Q: The target is pyridoxamine 5'-phosphate oxidase from Amycolatopsis, with this sequence: MFDSVGPEVLDRHACLELLGSVGLGRIVYTERAMPAIQPVQFTVYEEAVIIRASPGGKLSAAARDAVVAFEAGSFSEDLSSGWSVRVVGQATEIRCPLELAALKGVSLPGWSPAPNDLYLRIPIEVVSGRRIPDERNGIKPALSQ

The starting minibinder is: GARENRRDALGFLAFYLAEQGDPDAEAVARLAGSDDISRVEVSEEYRRLQEKYREGQLRAAQSDDEETELFVIMIEIALYLLERLLRAA

Here is the predicted structure of the unmutated complex.
Amino acid sequence: MFDSVGPEVLDRHACLELLGSVGLGRIVYTERAMPAIQPVQFTVYEEAVIIRASPGGKLSAAARDAVVAFEAGSFSEDLSSGWSVRVVGQATEIRCPLELAALKGVSLPGWSPAPNDLYLRIPIEVVSGRRIPDERNGIKPALSQ
Amino acid sequence: GARENRRDALGFLAFYLAEQGDPDAEAVARLAGSDDISRVEVSEEYRRLQEKYREGQLRAAQSDDEETELFVIMIEIALYLLERLLRAA
């Protein structure tokens, strides 16, 4: 029963489309057995979440080869409608030169890449999403009639 | 590696459950720290964590408690790790 989280549970296809429509999310990981939440810019590429990270930073050090959660969403100003999607998977560093070259053609918003930047991949294997419909989309016939 | 990830993620969850007085904390701690766990033990804990996940989702839907949301996310990570253990055996 999905009523406790939201009125509509999304299938995989809808989750992937919605993830592709935004570029900011947050990653949840563990660092020294403590949970951490960090906002990150991201893109979806070949059914994976791709995140650029600085070498030697907390994210690149803690998330490499770890199971993490990633979440992105978009909500109206009054929070009465919107959606969220969460991915759980193992984050790995992309090291293959062909994959890195392909990713350089995919821009991440708001950041110029440095030569030493790292790319983390989170495959979208376990994904769930929910949507709170816009009132206009859910308007009942003959309201107050 | 995979062993350290399991210890970190389940270790946090065990600590959190213990602070809440949850009797399942010891079982989760055992899964975090042991390499000689039975398939039955993992399967039973997977089921119990699924129940906590559903209860946590209901609680999170009723309040804007960030602690409850993090707890739900950490259970999701734990379920992923336990499911992988069940499949690898």

A: All structures here are computed, as is every judgment that a swap raises, lowers or preserves binding; nothing is measured.

Q: In the first trial, how does the binder swap E76Q alter the interaction?

A: The predicted interaction is about the same. E76, on the binder's fourth helix, forms a salt bridge with target R86 and rests against target V88. Glutamine keeps the V88 contact and hydrogen-bonds to R86, so a neutral polar partner seems sufficient. The starting design remains the running best.

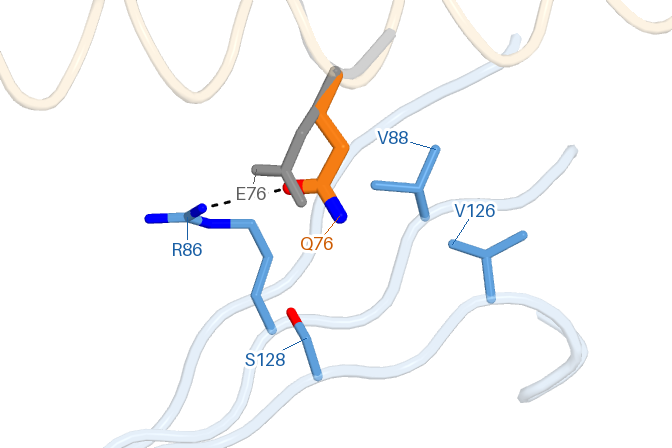
E76Q beside target R86 and V88, with the old side chain gray, the new one orange and target residues blue. Throughout, dashed lines are the polar contacts of just the one model drawn; the discussion ignores those that don't recur across predictions.

Q: What is the expected outcome of I77L?

A: Probably diminished binding. I77, also on helix 4, lies against the target's strand residues V67, V68 and A69. Leucine reaches all three and adds V88, yet the design ranks lower, so isoleucine's shape may matter more than extra reach. We keep I77.

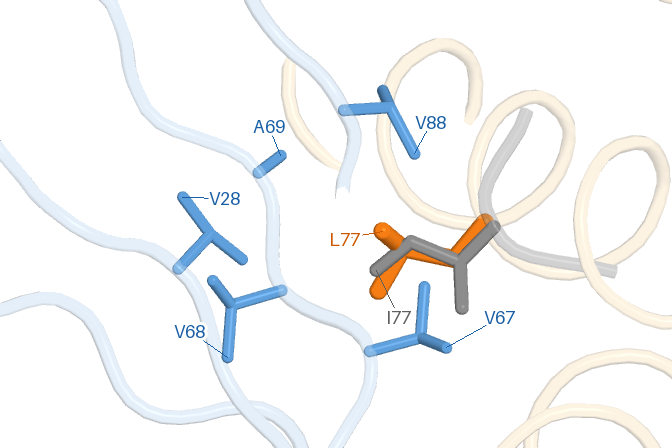
I77L with target V67, V68, A69 and V88.

Q: Does binding get worse or better with D8F?

A: Much worse, the predictions say. D8, on the binder's first helix, touches A33 in a target loop. With phenylalanine, the complex cannot be modelled with confidence. A bulky ring may not fit beside that loop, and the swap is dropped.

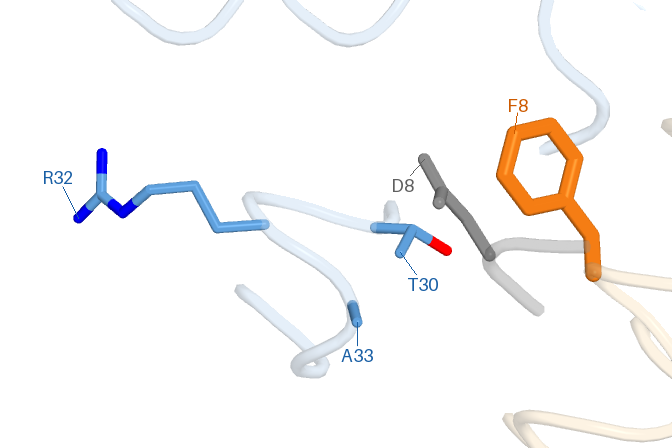
D8F near target T30, R32 and A33.

Q: Should I prioritize I73Y when choosing binders to make?

A: No, predicted binding falls. I73 on helix 4 sits against target V28 and R86. Tyrosine retains both and hydrogen-bonds to target R26 and E71, while binder L70 picks up target I37. The additions do not pay off, perhaps because this spot suits a compact aliphatic side chain.

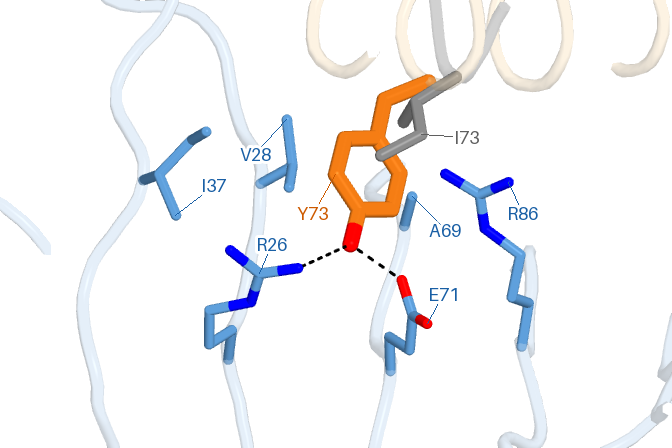
I73Y among target R26, V28, E71 and R86.

Q: Is I77Y beneficial, detrimental or neutral?

A: Strongly detrimental, by prediction. Isoleucine's fit against target V67, V68 and A69 gives way to a complex with no reliable placement. Since leucine also falls short, this position looks sensitive to both shape and size. The starting design still leads.

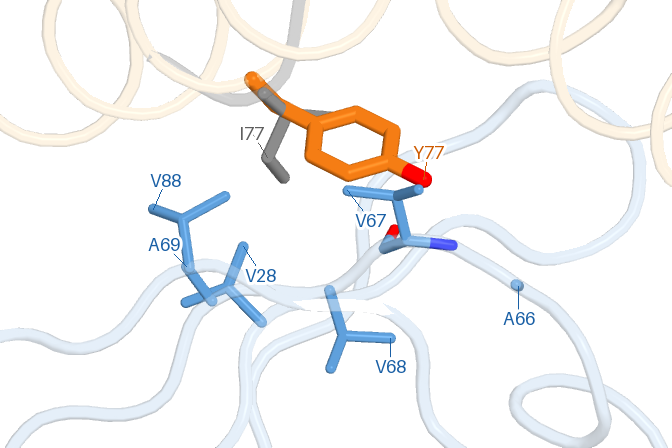
I77Y laid onto the earlier design's pose, near target V67, V68 and A69.

Q: Does Y80W cost us anything?

A: Yes, a great deal of predicted binding is lost. Y80 on helix 4 covers target V67, V88, G89 and V126 and hydrogen-bonds to target E125. Tryptophan leaves the binder's position uncertain. Its larger ring system may not fit the same patch, and tyrosine stays.

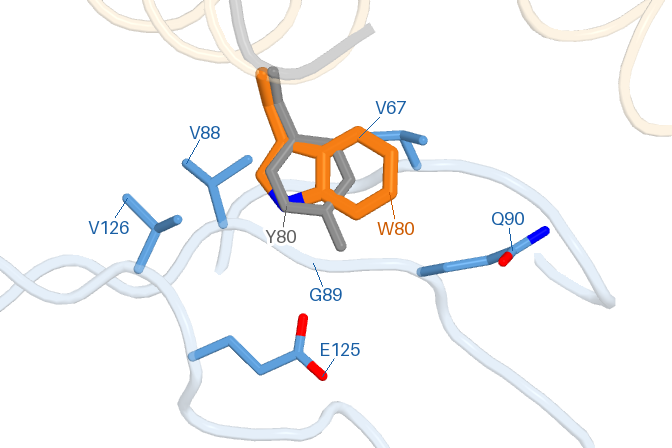
Y80W with target V67, V88, G89, E125 and V126.

Q: How does N5D alter the interaction?

A: The modelled interaction is diminished. N5 on helix 1 touches target A66 and hydrogen-bonds to the backbone of target V67. Aspartate keeps both contacts, though binder Y80 loses its bond to target E125. The cause is unclear, but a negative charge may be unwelcome against this strand. N5 is retained.

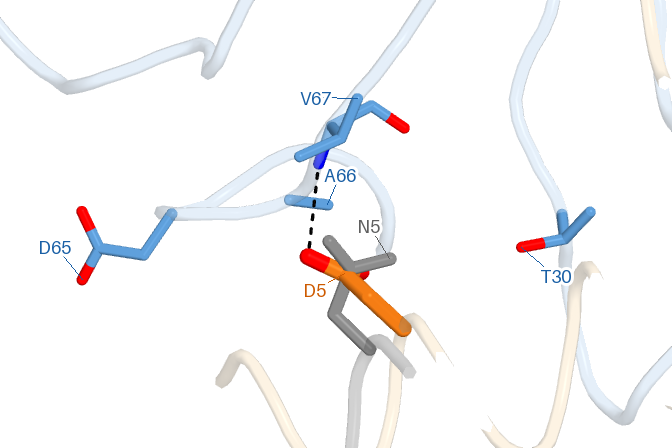
N5D beside target D65, A66 and V67.

Q: What should we expect from N5V?

A: Probably weaker binding. Valine still touches target A66, but it has no polar group to replace asparagine's bond to the V67 backbone. Together with the aspartate result, this suggests a preference for a neutral hydrogen-bonding side chain. The running best is unchanged.

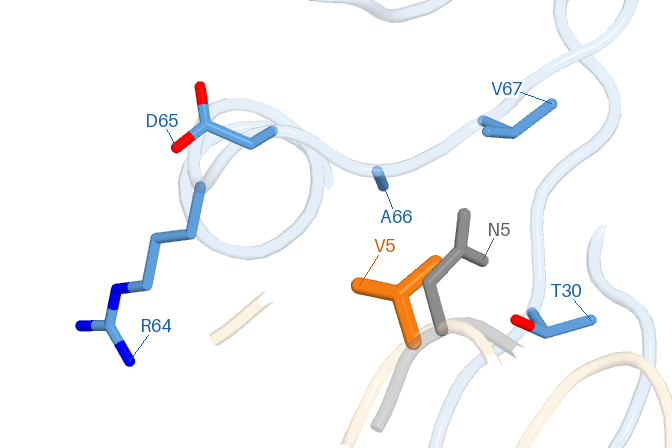
N5V beside target A66 and V67.

Q: Is binding worse or better with E69V?

A: Worse, most likely. Binder E69 on helix 4 only grazes target R26, and valine makes no lasting contact. So faint a contact explains little, though losing charge attraction or valine's weaker helix preference could contribute. Glutamate stays.

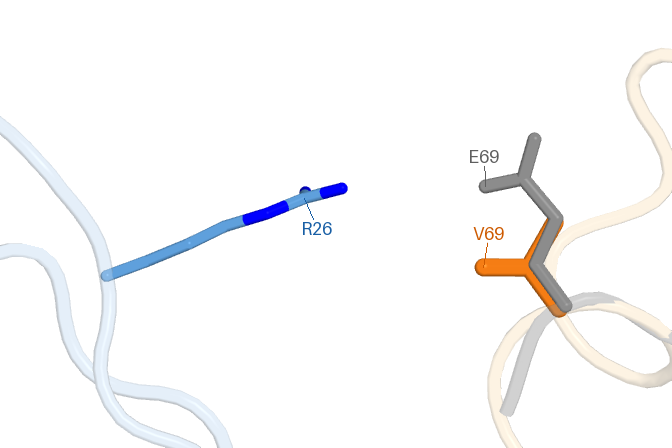
E69V near target R26.

Q: Should I prioritize L81I?

A: Yes, predicted binding rises. Leucine and isoleucine both lean on target V67 from helix 4, and the only listed change elsewhere is that binder E76 stops nestling against target R86. The contacts do not explain the gain; isoleucine may simply fit better. The L81I design becomes the running best.

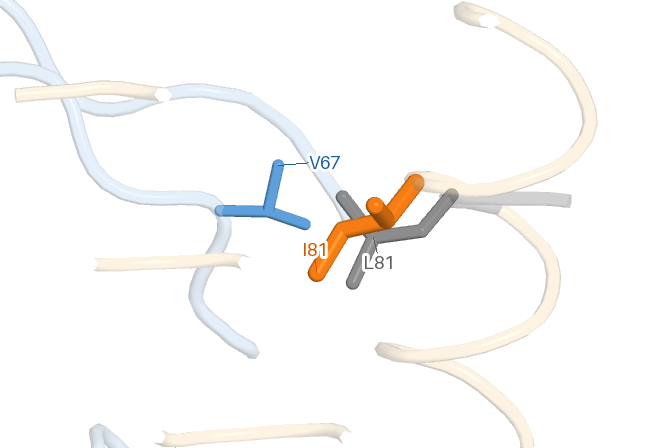
L81I against target V67.

Q: Which label fits F15R on top of that: beneficial, detrimental or neutral?

A: Beneficial, in the predictions. F15 on helix 1 has no consistent contact with the target, whereas arginine hydrogen-bonds to the backbone of target A33. Its long, flexible side chain appears to give the helix another hold on that loop. The running best now carries L81I/F15R.

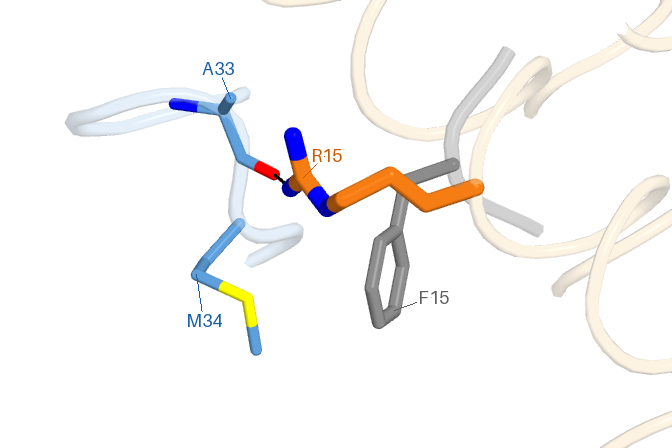
F15R near target A33 and M34.

Q: Does E69D cost us any binding?

A: Yes, the computed binding drops. In the running best, binder E69 forms a salt bridge with target R26, despite lying near the similarly charged target E71. Aspartate keeps the charge but loses steady contact, apparently being too short. With valine failing too, both length and charge seem useful, and E69 stays.

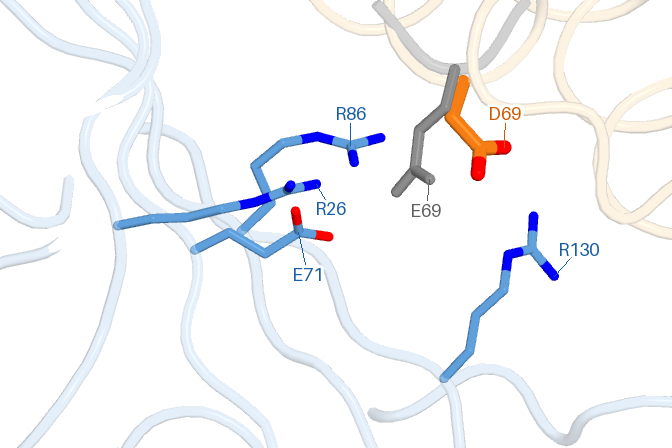
E69D near target R26 and E71.

Q: How does N5Q change the interaction?

A: The predicted interaction is greatly diminished. Glutamine touches target A66 and V67, but its hydrogen bond goes to the backbone of target D65 instead of V67. One extra carbon seems to misplace the amide. Asparagine beats all three replacements, plausibly because it combines the needed length with neutral polarity.

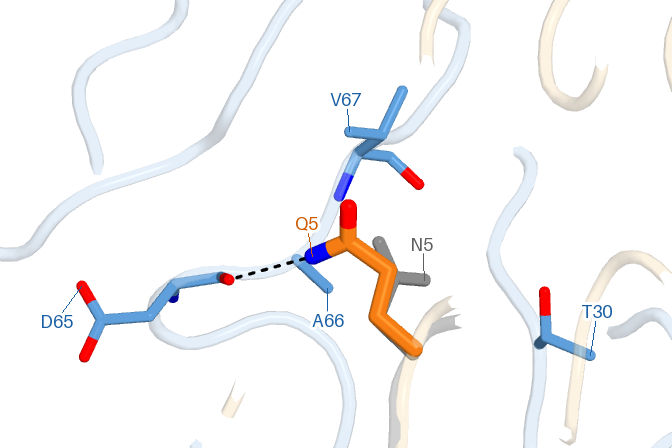
N5Q with target D65, A66 and V67.

Q: What is the expected outcome of A61E?

A: Probably unchanged binding. Position 61 is on the binder's third helix, and neither alanine nor glutamate engages the target consistently, which may be why the added charge matters little. The swap is not carried forward.

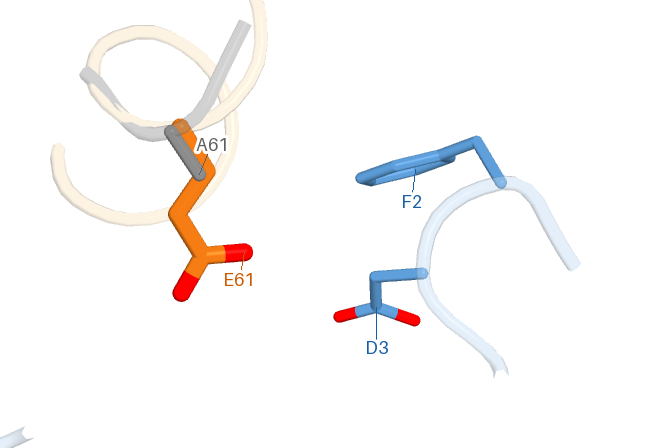
A61E with target F2 and D3.

Q: Does I73V make binding worse or better?

A: Worse, most likely. Valine still meets target V28 and R86, and binder E69 is no longer close to the like charge of target E71. That apparent relief brings no net gain. Valine may underfill a space that tyrosine overfills, so isoleucine remains.

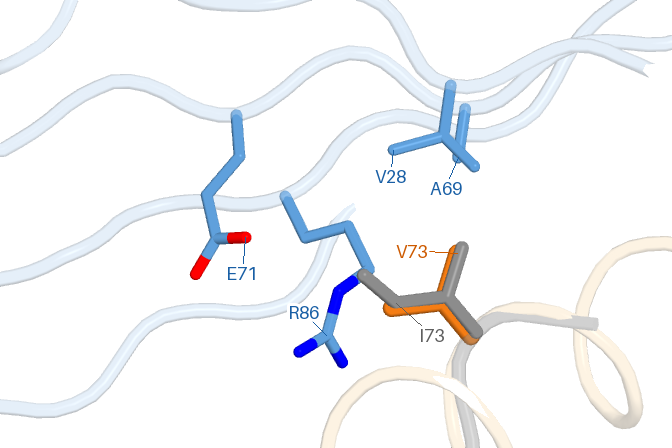
I73V with target V28, E71 and R86.

Q: Should I prioritize V72G?

A: No, predicted binding falls sharply. V72 on helix 4 merely brushes target R86, and glycine loses even that. Elsewhere, binder N5 gains a hydrogen bond to target T30, and binder L70 meets target I37. These contacts do not account for the drop. Glycine may loosen the helix that carries most of the interface, and the swap is left out.

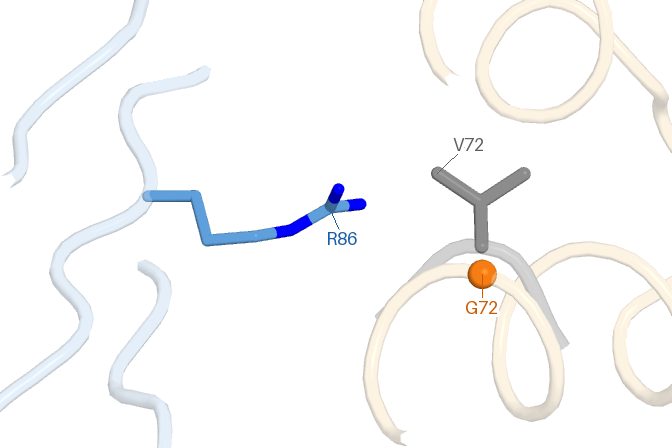
V72G near target R86.

Q: Which design is best overall?

A: The L81I/F15R design, which has a confidently modelled interface and is predicted to bind far better than the start: GARENRRDALGFLARYLAEQGDPDAEAVARLAGSDDISRVEVSEEYRRLQEKYREGQLRAAQSDDEETELFVIMIEIALYILERLLRAA

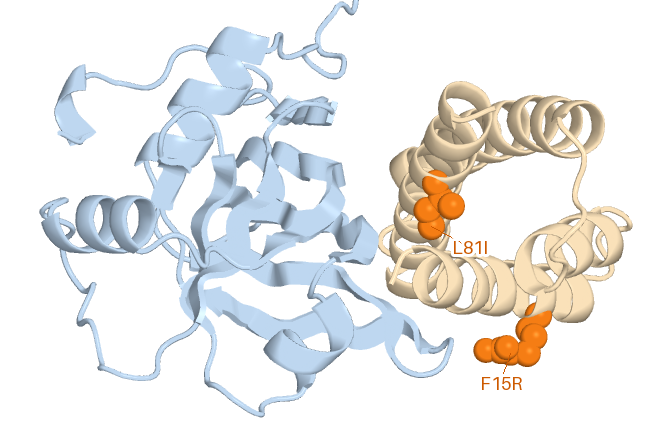
The whole final complex, with the target pale blue, the binder pale orange and the side chains that differ from the start as orange spheres.

Q: What does this target want from a binder?

A: The predictions favor a helix that lays closely fitted hydrophobic side chains across the target's strands. On binder helix 4, that means isoleucine at 73 against target V28 and R86, at 77 against V67 to A69, and at 81 against V67, with tyrosine at 80 over V67, V88, G89 and V126. Binder L70 and M74 add contacts with target P35 and T30, though neither is varied here.

Around that core, the predictions favor polar side chains of suitable reach: glutamate at binder 69 for target R26, and glutamate or glutamine at 76 for target R86. Binder R84, also untested, hydrogen-bonds to target Q90. On helix 1, asparagine at 5 bonds to the target's V67 backbone, and aspartate at 8 and arginine at 15 bond to its A33 backbone, while the untested F12 rests on target P35.

The predictions argue against aromatic rings at binder 8, 73 and 77, tryptophan at 80, glycine at 72, and even close substitutes at 5, 69, 73 and 77. Extra contacts alone do not make a better design here; the length and shape of each side chain appear to count for more.